# A minibinder against cytochrome c oxidase assembly factor 6

An arginine, ringed by acidic side chains from the starting binder, marked this site on cytochrome c oxidase assembly factor 6 from Chloropicon. Every structure here was predicted, and every verdict on binding was computed from those structures rather than measured.

The target: MTVEEVKQFARRKGRRACHDARDAFYKCLEDSGVPDWRRGDAVPRSCAKSRKAYESECPASWVVHFDQTYAHNKAVAQFLQEKVQQGGRRTS

The starting binder, 75 residues long: NEFLKILKKLKKKLSPEQLEEIIKEMVETAESLSPFAMDEFFDKQEKKLPEEADKLVIEMFLIVLKEAMKRRANQ

Predicted complex (target, then binder):
Amino acid sequence: MTVEEVKQFARRKGRRACHDARDAFYKCLEDSGVPDWRRGDAVPRSCAKSRKAYESECPASWVVHFDQTYAHNKAVAQFLQEKVQQGGRRTS
Amino acid sequence: NEFLKILKKLKKKLSPEQLEEIIKEMVETAESLSPFAMDEFFDKQEKKLPEEADKLVIEMFLIVLKEAMKRRANQ
């Protein structure tokens, strides 16, 4: 992480472009039926363009962080849904 | 020098209470070197400040960040 990367990200225009490109890529994953995609997995062919744009608009440090957060949030949501379905029928 | 110039401009745009809070958050965020904290800080200021004040806060943040990185490197 460098001051120049942070400067790019801090700029209102640059940060918004990064967030928009990130969100477009994640939406593409969801629309393509790969909601449990993780950093390191093959990027679906239909999302290659949006992935490239995302990596171009965002500093590398933030791409890593966002991908890890995406995978973590999906895993937590799935775990909670499974536990609510199981636990909602139990009395303790 | 440049920090003091920016501070003077911010004092004209923000209350003392707002400025004290922003500086505290800015220093904590810069010293953390955390991409997550920086994203939250920038989004928070963008939502609550006019564009001109937000730009000044960002310029001040980069000065503080440069110093925080320098201090970390000297450890």

That arginine was the target's Arg12. Nearby lay its nonpolar Val6, Phe9 and Ala10, and farther along, Met1 and Trp62. The binder met these mainly with its third and fourth helices. At each step, a script made substitutions in the incumbent, the best design so far.

## Around the arginines

We begin with L49Y/L62W. The binder's Leu49, in a loop, grazed the target's Arg12, while Leu62, on helix 4, rested against Val6 and Lys7. In terms of predicted binding, the pair made the binder far inferior to the incumbent. No reliable pose emerged. Tryptophan may have crowded the helix contact, but the substitutions were not tested separately.

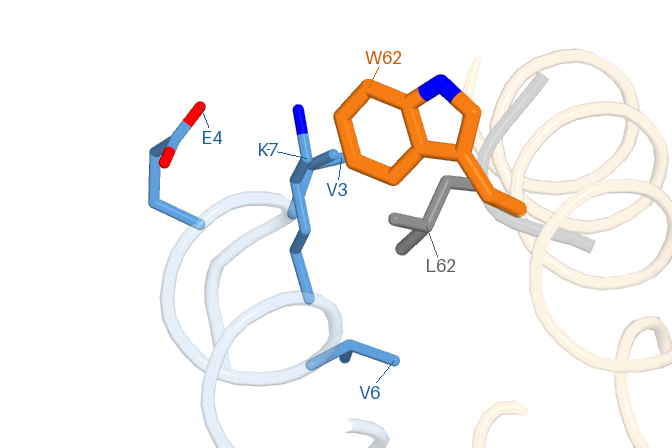
L62W beside target Val3, Glu4, Val6 and Lys7, with the old side chain gray, the new one orange and target residues blue. In every panel, a dashed line is a polar contact in that particular model; the description keeps to bonds found in a majority of the models.

Next came E46D/K55E. Glu46, on helix 3, formed salt bridges with the target's Arg12, Arg15 and Arg16; Lys55, on helix 4, had no steady partner. The pair yielded a tighter predicted binder and became the incumbent. Asp46 kept Arg12 and Arg15, Glu55 paired with the target's Arg11, and the binder's Leu49 gained a backbone hydrogen bond with Arg12. Trading a base for an acid plausibly suited this positive surface, though this step could not divide the credit.

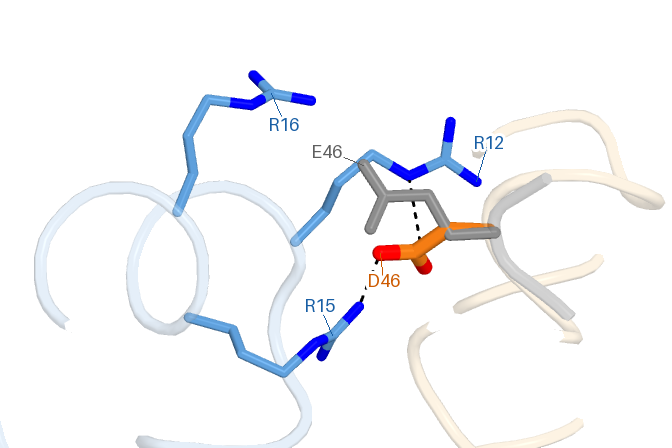
E46D with target Arg12, Arg15 and Arg16.

D43S replaced a helix 3 aspartate that formed a salt bridge with the target's Arg15. It left the binder stronger in the prediction and was carried forward. Ser43 hydrogen-bonded to the same arginine. With the binder's Asp39 and Asp46 nearby, a neutral side chain perhaps eased the crowding of negative charges.

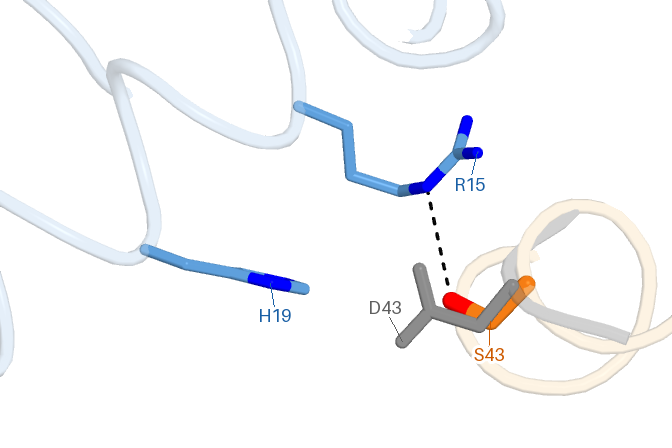
D43S with target Arg15 and His19.

## Along helix 3

P35I replaced a proline that lay against the target's Met1, Ser61, Trp62 and His65, with a backbone hydrogen bond to Trp62. It presumably made the binder inferior to the incumbent. Ile35 lost both Met1 and that bond. Isoleucine branches close to the backbone, which may have been awkward here.

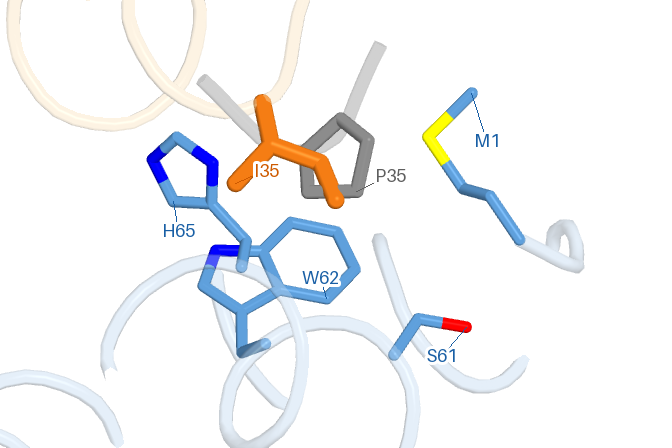
P35I with target Met1, Ser61, Trp62 and His65.

S43D/P50S changed the serine bonded to the target's Arg15 and a loop proline that brushed Arg12. Together they yielded a much looser binder in the model. Asp43 recovered its salt bridge and Ser50 stayed peripheral, but the binder's Glu55 lost Arg11. Aspartate had already fared worse than serine at 43, and a more flexible loop may have added to the cost.

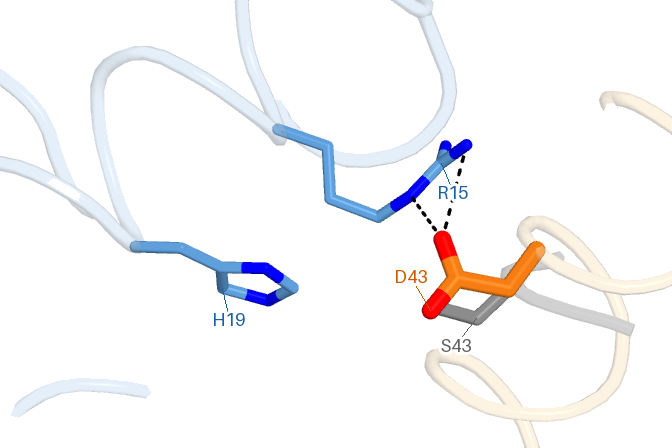
S43D with target Arg15 and His19.

P35H returned to the proline beside the target's Met1 and Trp62. It left the binder stronger by prediction, giving a new incumbent. His35 kept the proline's contacts and added a hydrogen bond to the target's Ser61. Unlike isoleucine, it branches farther out, which may have let it cover the patch without displacing the backbone.

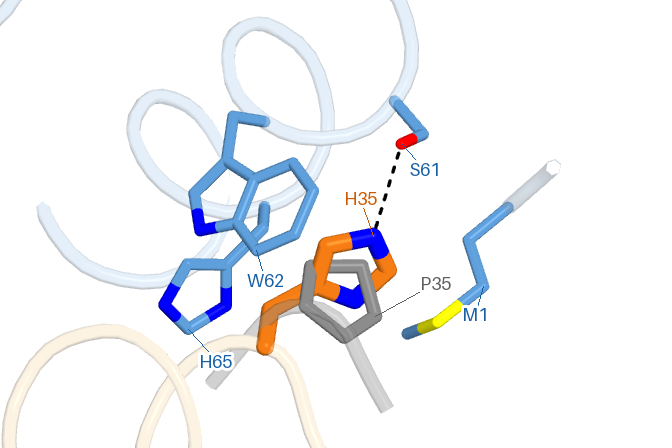
P35H with target Met1, Ser61, Trp62 and His65.

## The face of helix 4 and its neighbor

D54Y removed a salt bridge to the target's Arg12. For expected binding, it made the design inferior to the incumbent. Tyr54 leaned on Arg12 and hydrogen-bonded to Arg15 and the backbone of Ala10, while the binder's Ser43 lost Arg15. The new contacts apparently did not repay the lost charge pairing.

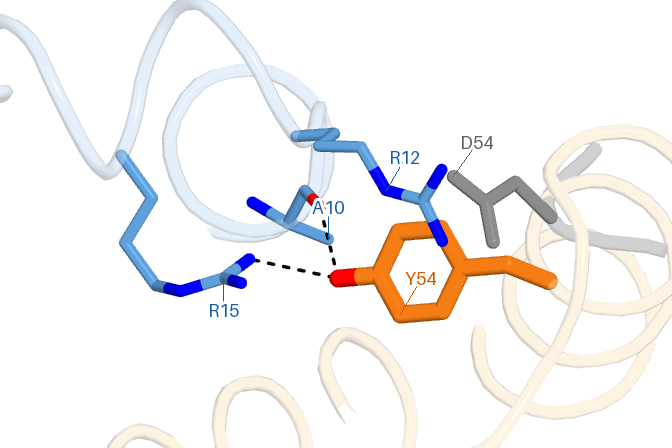
D54Y with target Ala10, Arg12 and Arg15.

E59I changed a glutamate that only skimmed the target's Lys7. It yielded a far looser predicted binder, with no dependable pose. So faint a contact does not explain the result, although losing an acid near a basic surface may have mattered.

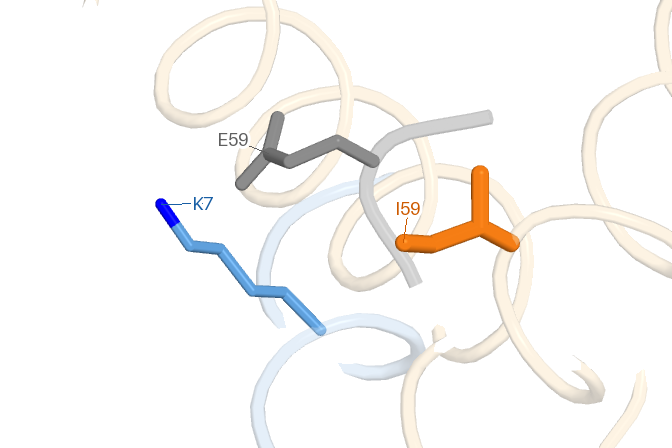
E59I, laid onto the earlier design's pose, with target Lys7.

I58W/F61W enlarged Ile58, which sat against the target's Ala10 and Arg11, and Phe61, which covered Val6. The pair left the binder much weaker in the prediction. The complex could not be placed confidently. Small target side chains let helices approach closely, and there was probably too little room for both tryptophans.

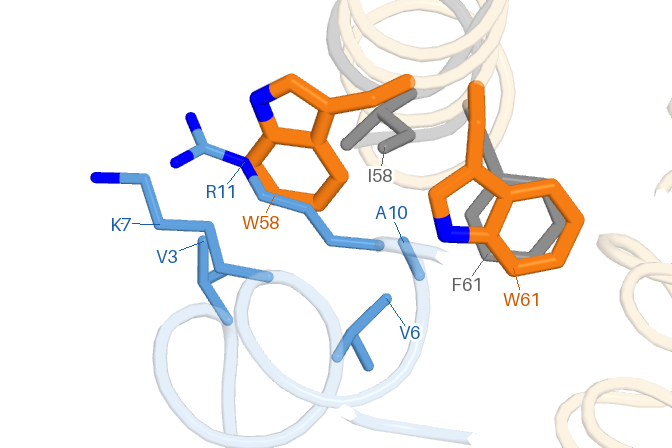
I58W/F61W with target Val3, Val6, Lys7, Ala10 and Arg11.

Across on helix 3, F42M replaced a ring that touched the target's Ala10 and Arg15. It presumably made the binder far inferior to the incumbent. Met42 touched only Arg15, and the binder's His35 lost contacts with Met1, Ser61 and Trp62. The rigid ring may have helped seat the whole helix.

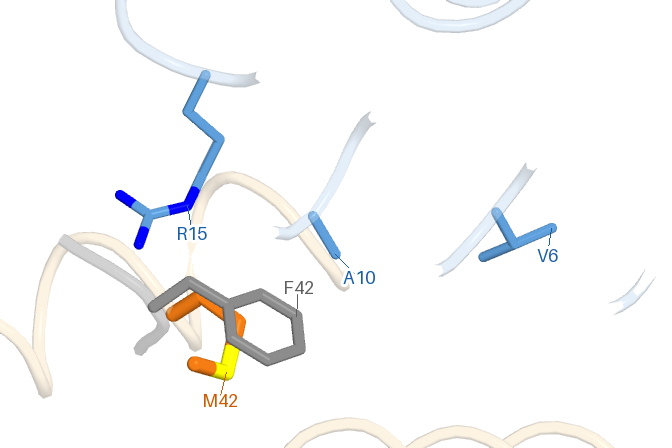
F42M with target Val6, Ala10 and Arg15.

## Near the target's amino terminus

M69K changed a helix 4 methionine lying against the target's Met1 and Thr2. It yielded a predicted binder equivalent to the incumbent and was not kept. Lys69 hydrogen-bonded to the backbone of Met1, apparently a fair exchange for the packing.

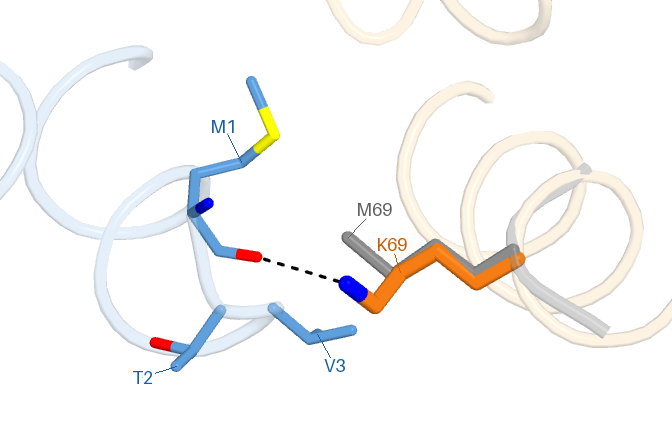
M69K with target Met1, Thr2 and Val3.

L33R altered a loop leucine with only a glancing contact to the target's Met1. It left the binder weaker in the model. Arg33 was just as marginal, and the binder's Met69 lost Met1. Added positive charge may have been unwelcome, though Lys69 had been tolerated.

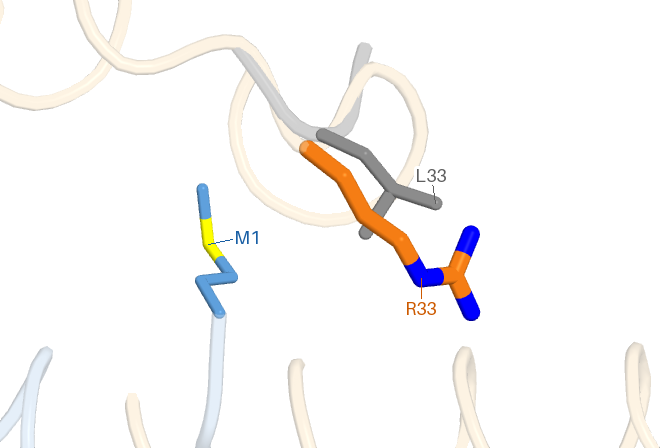
L33R with target Met1.

H35L replaced the histidine that covered the target's Trp62 patch and bonded to Ser61. It put predicted binding on par with the incumbent, which stayed. Leu35 lacked the Ser61 bond but kept the packing, including Met1, and the backbone bond to Trp62. Shape, then, probably mattered more here than polarity.

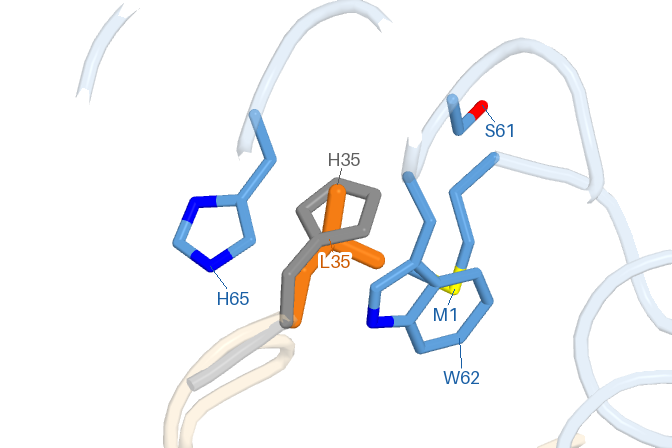
H35L with target Met1, Ser61, Trp62 and His65.

## The connecting loop and the acidic side chains

L49Q changed the loop leucine that had a backbone hydrogen bond with the target's Arg12. It yielded a much looser binder by prediction, and no trustworthy pose. Glutamine could in principle make the same bond, so leucine's side chain may have supported the loop. That would also fit the earlier pair containing Tyr49.

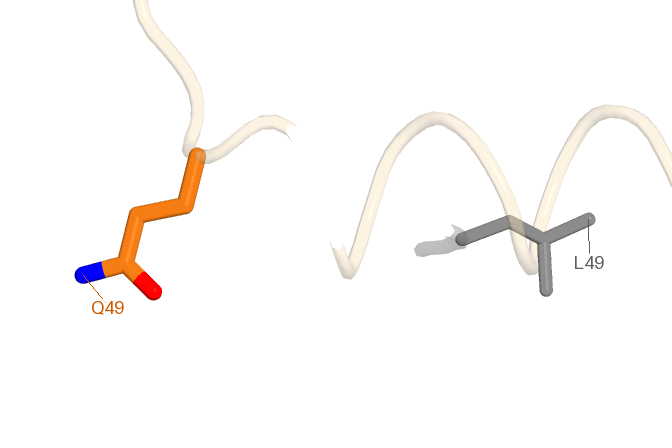
L49Q laid onto the earlier design's pose, with no target residue close enough to draw.

E51M replaced a helix 4 glutamate resting on the target's Arg12. It left the binder far weaker in the calculation. Met51 still touched Arg12, but the binder's Asp46 lost its backbone bond there and Ser43 lost Arg15. Glutamate's charge probably helped even without a salt bridge.

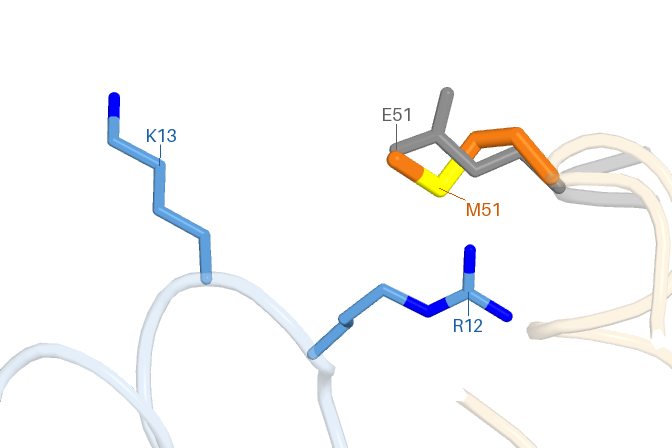
E51M with target Arg12 and Lys13.

D39Y/M69S changed Asp39, which touched the target's Phe9 and hydrogen-bonded to His19, and Met69, beside Met1 and Thr2. The pair presumably made the binder far inferior to the incumbent. No convincing pose remained. Since position 69 had accepted lysine, the bulky tyrosine was the likelier cause, but serine could not be cleared.

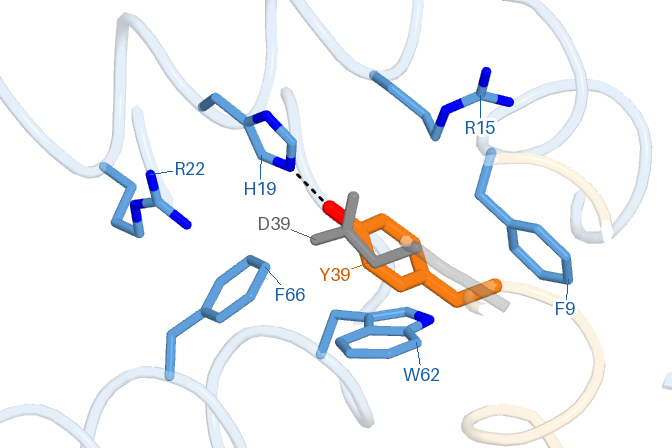
D39Y with target Phe9, Arg15, His19, Arg22, Trp62 and Phe66.

D46E lengthened the acid paired with the target's Arg12 and Arg15. It yielded a predicted equal of the incumbent and was not adopted. Glu46 formed salt bridges with Arg15 and Arg16 while still touching Arg12. Either acid apparently served, suggesting that K55E had supplied the earlier pair's gain.

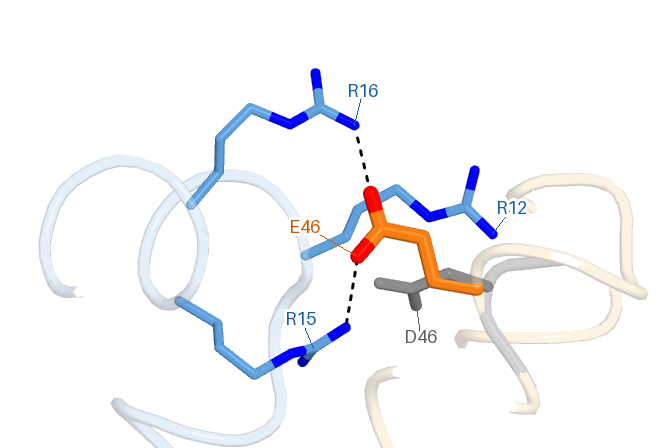
D46E with target Arg12, Arg15 and Arg16.

D39N neutralized the aspartate against the target's Phe9 and His19. It left the binder weaker in the prediction. Asn39 kept both contacts, although the binder's Ser43 lost Arg15. With shape nearly unchanged, the charge probably counted, given the target's nearby Arg15 and Arg22.

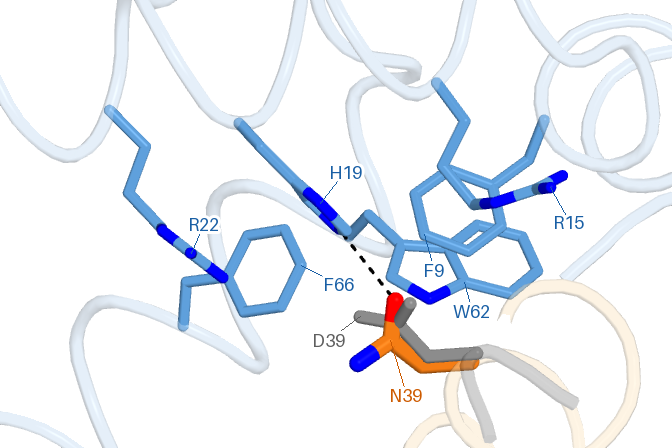
D39N with target Phe9, Arg15, His19, Arg22, Trp62 and Phe66.

## The whole interface

The best design carried P35H/D43S/E46D/K55E. It had a confidently modelled interface and was predicted to bind far better than the start.

Its sequence: NEFLKILKKLKKKLSPEQLEEIIKEMVETAESLSHFAMDEFFSKQDKKLPEEADELVIEMFLIVLKEAMKRRANQ

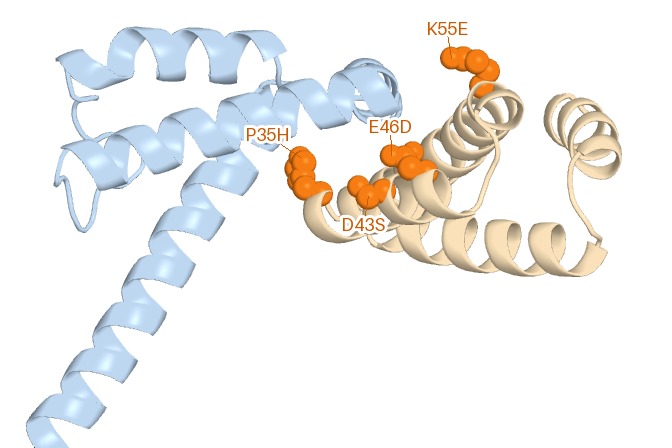
The final complex, target pale blue and binder pale orange, with side chains that differ from the start as orange spheres.

So what did this target want? The predictions favored acids at binder positions 46, 51, 54 and 55, facing the target's Arg11, Arg12 and Arg15, and aspartate at 39, beside His19. Position 43 was the exception, where serine outdid aspartate.

For packing, they favored phenylalanine at binder position 42, and histidine or leucine at 35 against the target's Trp62. The binder's Met38, Ile58, Phe61, Leu62 and Leu65 covered the target's Val6 and Ala10, while position 69 took methionine or lysine.

The predictions argued against isoleucine at binder position 35, arginine at 33, and replacing Leu49 or Glu59, however modest their contacts looked. Every design that added a tryptophan or tyrosine was also predicted to bind less well, though most of those changes came in pairs.